Client: The target is Cx9C motif-containing protein 4, mitochondrial, from Torulaspora: MSDPCKPEACAIQNCLISSDYKESKCQDLVDQLYRCCDKFYKEDGKENKSPCCPKPDLLALKMKQRGL

The starting antibody Fv is: VH: EVKLVESEGGLVQPGSSMKFSCTASGFTISNYWMAWVRQVPGKGLEWVANINKDGSKKDYLDSLKSRFIISRDNAKNILYLQMSSLKSEDTATYYCARLGVKVGMDYWGQGTTLTVSS VL: DIVMTQSQKFMSTSVGDRVSVTCKASQNIYIMLAWYQQKPGQSPKALIYSASDRFSGVPDRFTGSGSGTDFTLTINNVQSEDLAYFCQQLYPKVQTFGGGTKLEIK

Modelled complex:
């Protein structure tokens, strides 16, 4: 099983740790994760799973809230 | 082999004090945050305190911070928990744990039981 | 103040089944979540970190997933032991645990 979008999720975690949890410094990386997860679900179907992605309904809500 | 061994527990009266030690082997505690977690029999896990590598930062469960002190002796590779003004609700098994920022508590001691009873 | 909720306190299952244990955070914790297994009378054992990464020696029948607030530990081929599973948030550095989920094997 592949781990799609794991590099994007790890980048967020590393950014938070290195910035002493200053979320404002890591928001571009959050957007990148959501875009990666959206692509993964749309291209490979809704039965695909990634351990690093929100479930499709939550992802859609979060992307809409952020204008993505 | 990474190993954490808590000191012997005991039965004490309310209002008493007690100090647990946790001796680490197979790694150098000065390279890690360390933590104490407790568990009432049949219940879930409750974080008690953590302490950074040099002991300059300590965090506690709010309800315990006036009575519990976490400390460390890096030269001896030992973590401590000093508990005072003990109450019956402090009765639990206490675990020493190694804490990684990314990984959480990757190694746990065997646990030591404190019973606070009249 | 991040509250970790495991709404399933007990779950009945059978050997060989697939079971999903859920954990919900009261606010976004990204992938900063760990899972632990505890056997009766033993200390907890680390299973999963960063939501989906297995610790060395953990079998691949344990799979972690989720990001943000909703997380799942999936256990394939459930074994014959009564076990408890706990989630823990790692964001911020202050530690909080879910209440735990106990499997009851029929």
């Amino acid at each position: 099983m592949s781990d799609p979008c794991k590099p994007e999720a790890c980048a967020i975690q590393n950014c938070l740790i290195s910035s002493d949890y200053k979320e404002s410094k890591c928001q571009d990386l959050v957007d990148q994760l959501y875009r990666c997860c959206d692509k993964f679900y749309k291209e490979d179907g809704k039965e695909n799973k990634s351990p690093c992605c929100p479930k499709p309904d939550l992802l859609a809500l979060k992307m809409k809230q952020r204008g993505l | 082999e990474v190993k954490l061994v808590e000191s012997e527990g005991g039965l004490v009266q309310p209002g008493s004090s007690m100090k647990f030690s946790c001796t680490a082997s197979g790694f150098t505690i000065s390279n890690y945050w360390m933590a104490w977690v407790r568990q009432v029999p049949g219940k879930g896990l409750e974080w008690v305190a953590n302490i950074n590598k040099d002991g300059s930062k300590k965090d506690y469960l709010d309800s315990l911070k006036s009575r519990f002190i976490i400390s460390r002796d890096n030269a001896k590779n030992i973590l401590y928990l000093q508990m005072s003004s003990l109450k019956s609700e402090d009765t639990a098994t206490y675990y020493c744990a190694r804490l990684g920022v990314k990984v959480g508590m990757d190694y746990w001691g065997q646990g030591t039981t404190l019973t606070v009873s009249s | 103040d991040i509250v970790m909720t495991q709404s399933q306190k007990f779950m009945s299952t059978s050997v060989g089944d697939r079971v999903s244990v859920t954990c919900k955070a009261s606010q976004n914790i990204y992938i900063m979540l760990a899972w632990y297994q505890q056997k009766p009378g033993q200390s907890p054992k680390a299973l999963i970190y960063s939501a989906s990464d297995r610790f060395s020696g953990v079998p691949d029948r344990f799979t972690g997933s989720g990001s943000g607030t909703d997380f799942t530990l999936t256990i394939n081929n459930v074994q014959s032991e009564d076990l408890a599973y706990f989630c823990q948030q790692l964001y911020p550095k202050v530690q909080t645990f879910g209440g735990g989920t106990k499997l009851e094997i029929k």

Consultant: Every structure and binding outcome discussed here is a computational prediction, not a measurement.

Client: Numbering sequentially along each chain, with H: for heavy, L: for light and no prefix for the target, what do L:Y30F, L:L90N and L:K93R do together?

Consultant: Predicted affinity decreases. In the starting design, L:Y30 in CDR-L1 lies against target I12, L16, E23 and V30 and hydrogen-bonds to E23. In CDR-L3, L:K93 rests on Y21, which L:L90 only grazes. Phenylalanine lacks the hydroxyl for that bond, but the variant has no reliable pose and no single mutation can be blamed.

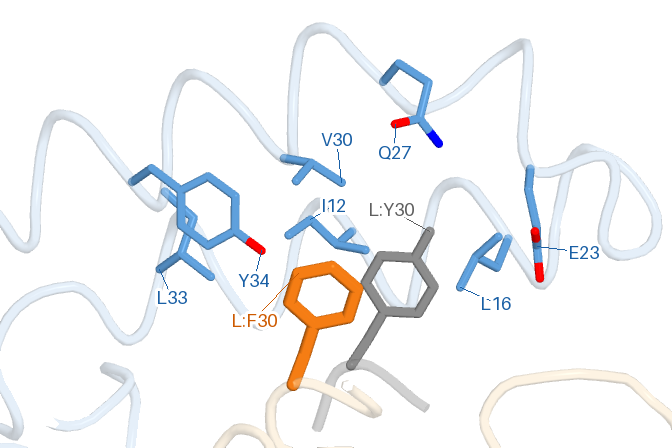
L:Y30F near I12, L16, E23 and V30, with the old side chain gray, the new one orange and target residues blue. Each close-up shows one of several predicted models, with close polar atoms joined by dashes; the text counts only contacts that most of the models share.

Client: What about L:S50F in CDR-L2?

Consultant: It scores far below the start. The small serine hydrogen-bonds to Q13, on a target helix. A phenyl ring cannot do that and may crowd the site, though its placement is uncertain.

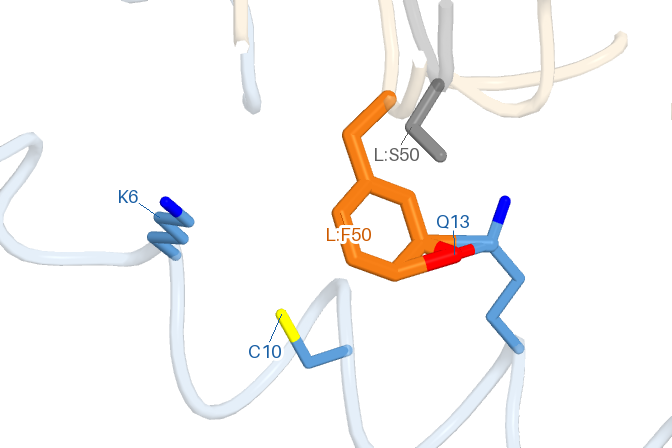
L:S50F with target K6, C10 and Q13.

Client: And L:Y30E, L:L90I and L:Y91N?

Consultant: That variant is expected to be a much weaker binder. Both tyrosines touch L16 and hydrogen-bond to E23, whereas L:L90 is peripheral. No dependable pose emerges, but losing both rings and putting a negative charge near E23 are plausible costs.

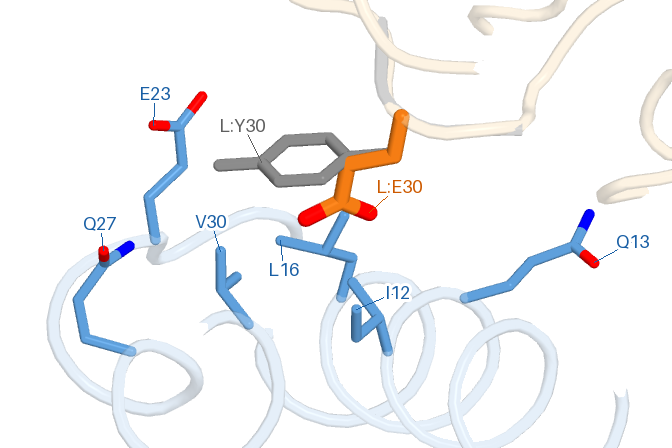
L:Y30E laid onto the earlier pose, near target I12, L16 and E23.

Client: How does H:V101T in CDR-H3 fare?

Consultant: It is predicted to be deleterious. Valine makes a hydrophobic contact with I17. Threonine has a similar shape but replaces a methyl with a hydroxyl, which probably suits I17 less well. Its own contacts are unresolved.

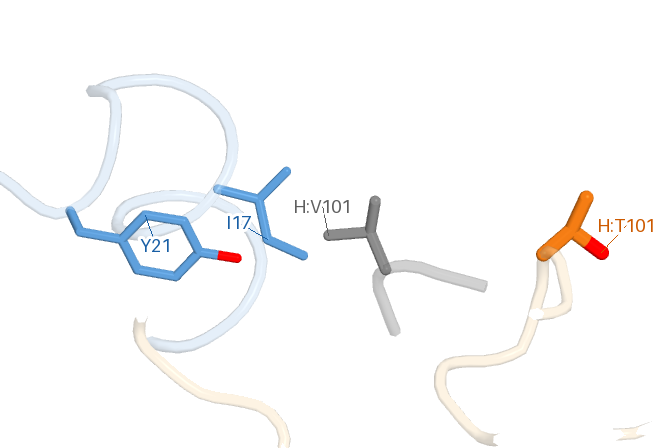
H:V101T laid onto the earlier pose, beside target I17 and Y21.

Client: What happens with H:K102Q, L:S52D and L:K93R?

Consultant: The variant scores below the start, which remains the running best. The original residues touch Q13, P51 and Y21, respectively. The mutations remove a positive charge and add a negative one, but without a trustworthy pose, contacts cannot explain the decline.

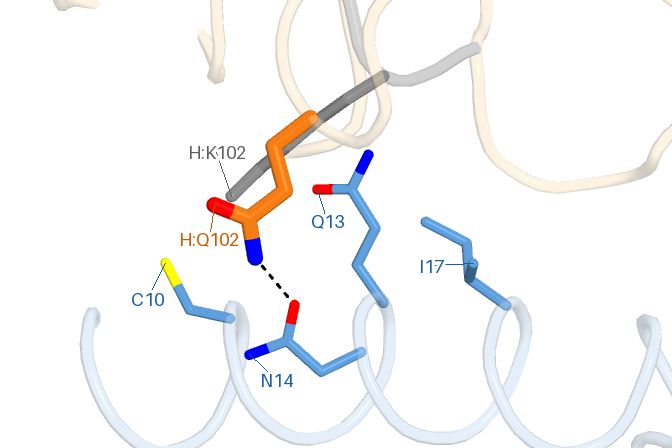
H:K102Q with target Q13, N14 and I17.

Client: And L:I31M alone?

Consultant: Predicted affinity decreases. This CDR-L1 isoleucine sits against helical A9 and Q13. Longer, more flexible methionine may fit there less snugly, although the variant cannot be placed with confidence.

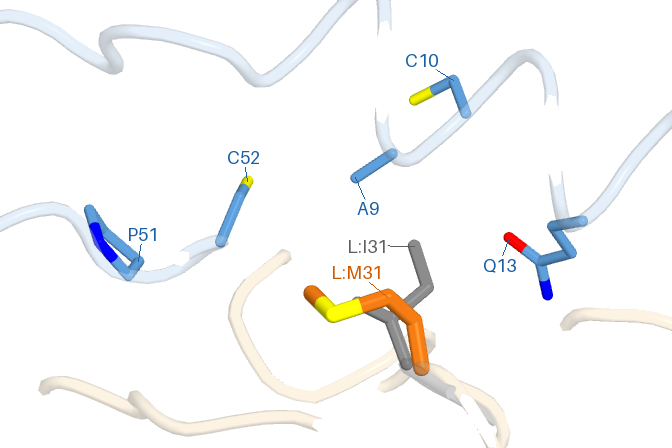
L:I31M laid onto the earlier pose, near target A9, Q13 and C52.

Client: What about H:V101L, L:Y30F and L:K93R?

Consultant: This is expected to be a stronger binder, and it becomes the running best. H:L101 keeps the I17 contact with a larger hydrophobic side chain. L:R93 still rests on Y21 and adds a salt bridge to neighboring D20. L:F30 retains I12, L16 and E23 but loses V30 and the hydrogen bond, while L:I31 gains C10.

Both light-chain mutations also appear in the first variant, so their company matters: adding H:V101L, omitting L:L90N or both may make the difference.

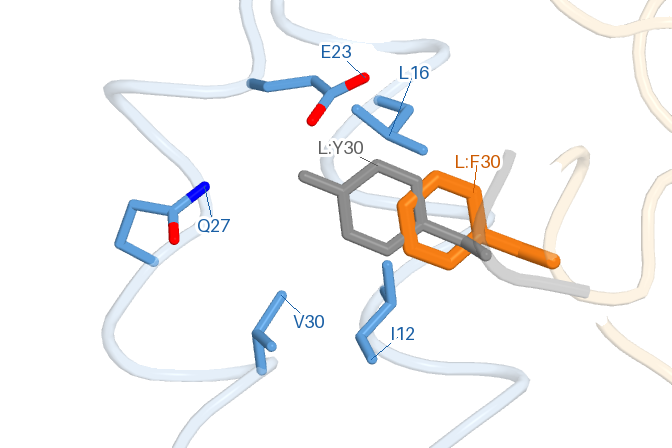
L:Y30F with target I12, L16, E23 and V30.

Client: From there, what do H:L101V, L:S52D and L:R93K do?

Consultant: Predicted affinity decreases sharply. The two reversions shrink the side chain at I17 and remove the arginine that pairs with D20. In the running best, L:S52 hydrogen-bonds to K6; aspartate might attract that lysine but could also repel nearby D3. With no reliable pose, these effects cannot be separated.

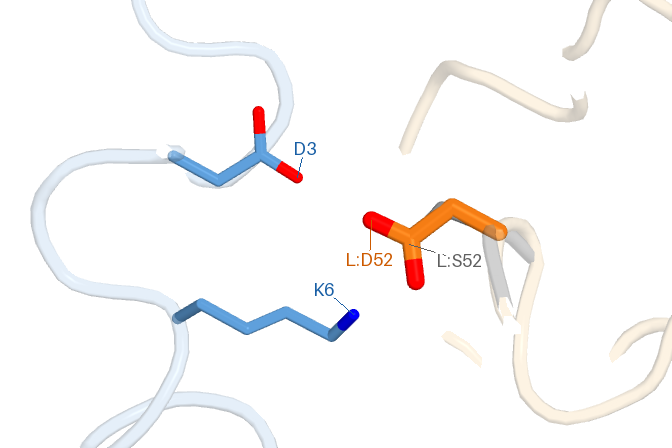
L:S52D laid onto the earlier pose, beside target D3 and K6.

Client: How does L:I31M do in this background?

Consultant: It scores below the running best. Isoleucine touches A9, C10 and Q13, whereas methionine trades them for C52 in a loop. Losing that fit against the helix could explain its decline in both backgrounds.

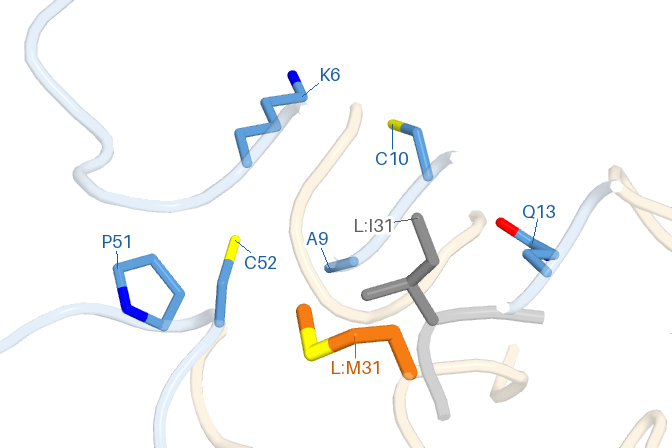
L:I31M with target A9, C10, Q13 and C52.

Client: And H:K102M, L:S50L and L:P92D?

Consultant: Together they are predicted to be strongly deleterious. H:K102 leans on Q13, L:S50 hydrogen-bonds to it, and L:P92 touches Y21. The new arrangement is uncertain. As with L:S50F, a bulky nonpolar group replaces the serine, but the other mutations could matter too.

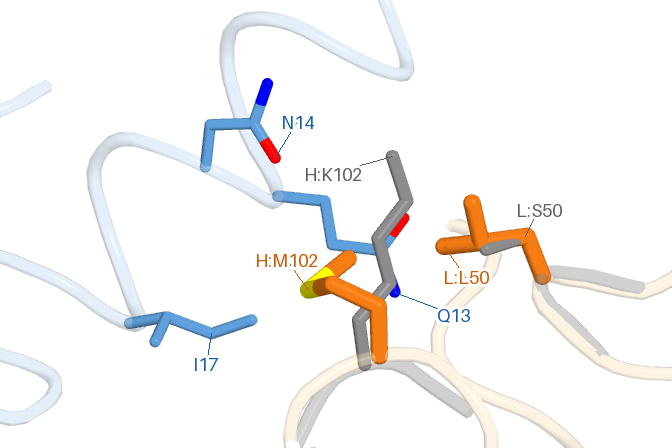
H:K102M and L:S50L laid onto the earlier pose, near target Q13, N14 and I17.

Client: What about H:L101N, H:K102P and L:R93A?

Consultant: The variant scores far below the running best. It alters the residues meeting I17, Q13, D20 and Y21, and has no convincing pose. Asparagine is polar, proline may distort CDR-H3, and alanine cannot form the D20 salt bridge; any of these could contribute.

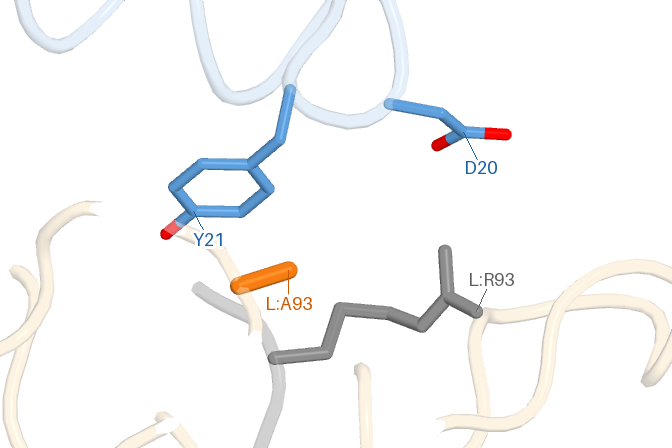
L:R93A with target D20 and Y21.

Client: What does the reversion L:F30Y do alone?

Consultant: Predicted affinity increases, making this the running best. The ring keeps I12, L16 and E23, and the restored hydroxyl hydrogen-bonds to E23, a likely source of the gain. A backbone hydrogen bond also appears between L:S50 and K6. This suggests that the earlier improvement comes despite L:Y30F.

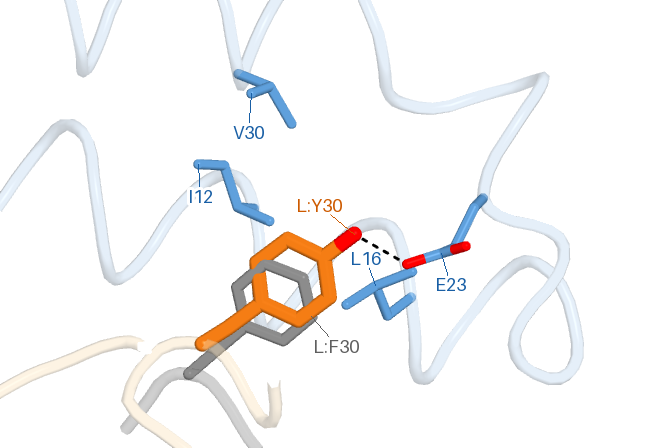
L:F30Y with target I12, L16, E23 and V30.

Client: And H:G100N, L:Y30F and L:P92K?

Consultant: The combination is predicted to be beneficial, and all three carry forward into the running best. L:F30 gives up L16 and E23, keeps I12 and reaches hydrophobic V30 and L33. Position H:100 has no steady target contact before or after. L:K92 only brushes Y21, as proline does, and E23.

Elsewhere, H:K102 gains a hydrogen bond to N14, and L:M32 trades I17 for I12. The L:I31 contact with C10 and the backbone bond between L:S50 and K6 disappear. The interface seems to settle differently, but no mutation can take sole credit, especially as tyrosine scores above phenylalanine in the direct comparison.

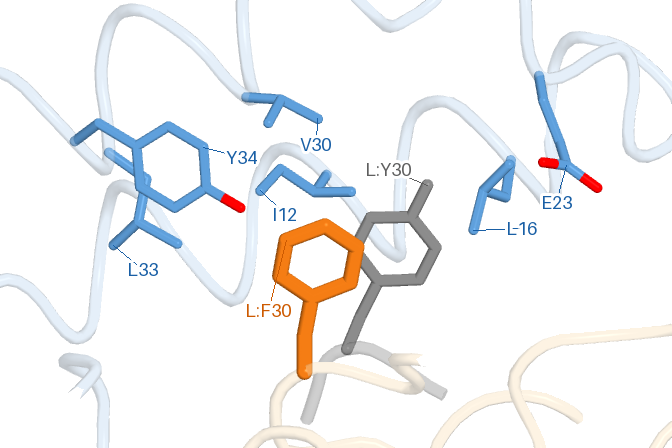
L:Y30F with target I12, E23, V30 and L33.

Client: How about L:F30L, L:I31W and L:Y91Q?

Consultant: This is expected to be a far weaker binder. In the running best, L:F30 covers I12, V30 and L33, L:I31 touches A9 and C52, and L:Y91 meets L16 and E23. Removing two rings while inserting bulky tryptophan probably spoils that fit, though the new contacts are unresolved.

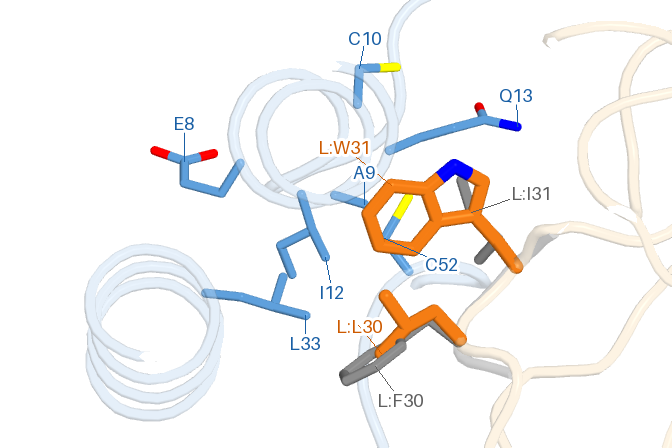
L:I31W and L:F30L laid onto the earlier pose, near target A9, I12, L33 and C52.

Client: And L:Y91W by itself?

Consultant: It scores below the running best. Like tyrosine, tryptophan touches L16 and hydrogen-bonds to E23. It also reaches I12, and L:F30 gains Y34. The contacts do not explain the decline, a reminder that extra contacts need not raise predicted affinity.

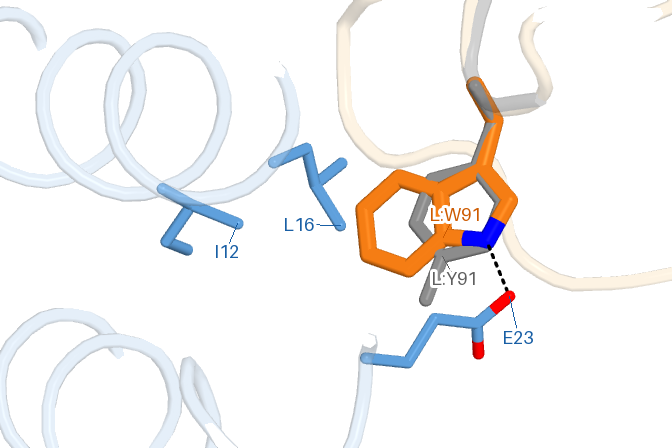
L:Y91W with target I12, L16 and E23.

Client: What do L:I31L, L:D53Y and L:Y91A do?

Consultant: Predicted affinity decreases greatly. L:A91 loses the E23 hydrogen bond and scarcely reaches L16. L:Y53 touches K6 and hydrogen-bonds to D3, relieving a close pairing of negative charges but sacrificing the aspartate's salt bridge to K6. L:L31 exchanges A9 for P51 while keeping C52, and L:M32 loses I12. The missing L:Y91 ring and salt bridge are plausible causes, though neither is isolated.

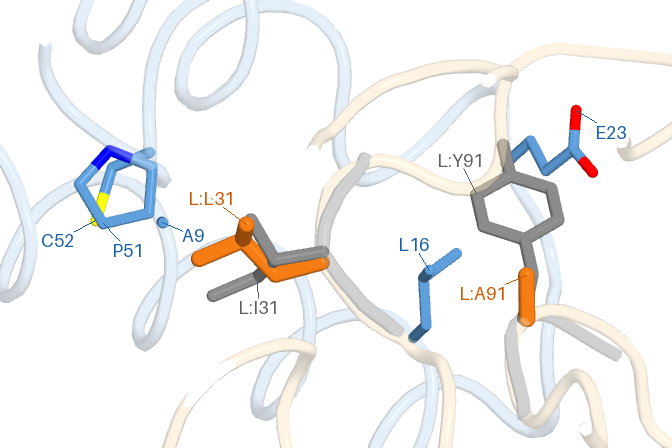
L:I31L and L:Y91A with target A9, L16, E23, P51 and C52.

Client: And H:L101T, L:F30L and L:Y91V?

Consultant: They are predicted to be strongly deleterious together. All three shrink side chains that cover hydrophobic helix residues, including I17, I12 and L16, and valine cannot hydrogen-bond to E23 as tyrosine does. Poorer coverage is a reasonable inference, but there is no reliable pose to support it.

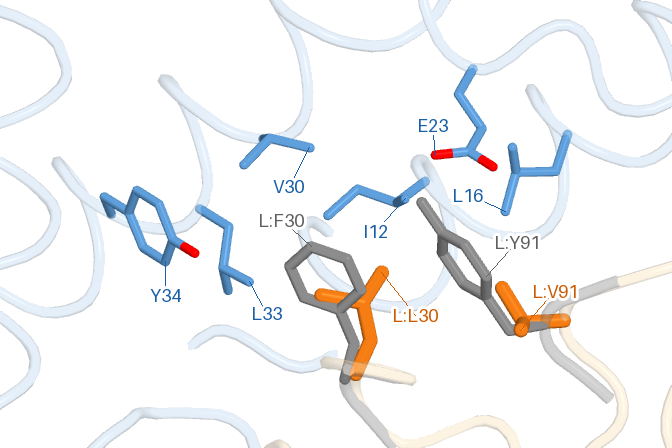
L:F30L and L:Y91V laid onto the earlier pose, near target I12, L16, E23 and L33.

Client: What about L:S52P, L:D53T and L:R93V?

Consultant: That variant is expected to be a weaker binder. Proline rests on P51, which serine only grazes, and L:V93 keeps Y21. However, the salt bridges from L:D53 to K6 and from L:R93 to D20 both vanish, probably outweighing the added packing.

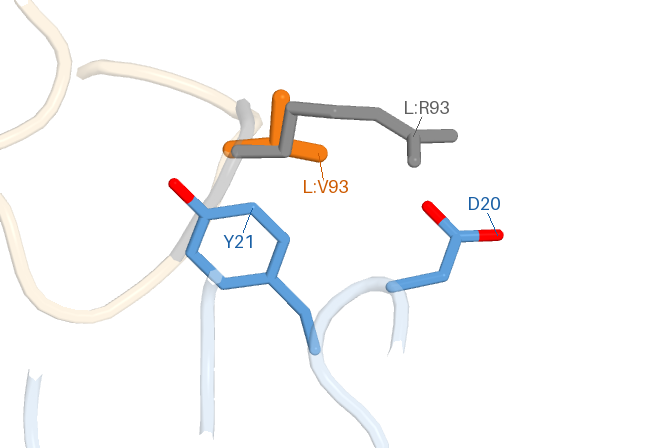
L:R93V with target D20 and Y21.

Client: Which design comes out best overall?

Consultant: The one carrying H:G100N, H:V101L, L:Y30F, L:P92K and L:K93R. It scores far above the start, with moderate confidence in its predicted interface. Its sequence is: VH: EVKLVESEGGLVQPGSSMKFSCTASGFTISNYWMAWVRQVPGKGLEWVANINKDGSKKDYLDSLKSRFIISRDNAKNILYLQMSSLKSEDTATYYCARLNLKVGMDYWGQGTTLTVSS VL: DIVMTQSQKFMSTSVGDRVSVTCKASQNIFIMLAWYQQKPGQSPKALIYSASDRFSGVPDRFTGSGSGTDFTLTINNVQSEDLAYFCQQLYKRVQTFGGGTKLEIK

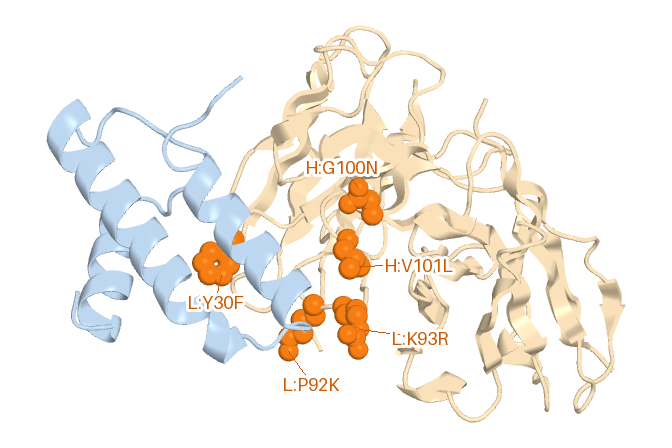
The whole final complex, with the target pale blue, the binder pale orange and side chains that differ from the start as orange spheres.

Client: So what does this target want from a binder?

Consultant: The predictions favor hydrophobic coverage of its helices: leucine at H:101 against I17, isoleucine at L:31 against A9, and aromatic rings at L:30 and L:91, with L:M32 lying over I12, Q13 and L16. At L:91, tyrosine bonded to E23 is preferred to tryptophan. At L:30, tyrosine wins the isolated comparison, although the best design has phenylalanine against I12, V30 and L33.

Around that core, they favor polar partners: L:D53 for K6, L:R93 and CDR-H2's H:K57 for D20, and H:K102 for Q13 and N14. Support for these, as for H:N100 and L:K92, comes from combined mutations or modelled contacts, so their individual value is less certain.

They disfavor bulky nonpolar residues at L:50, methionine at L:31 and polar residues at H:101, along with combinations that strip the aromatic rings or remove the salt bridges to K6 and D20.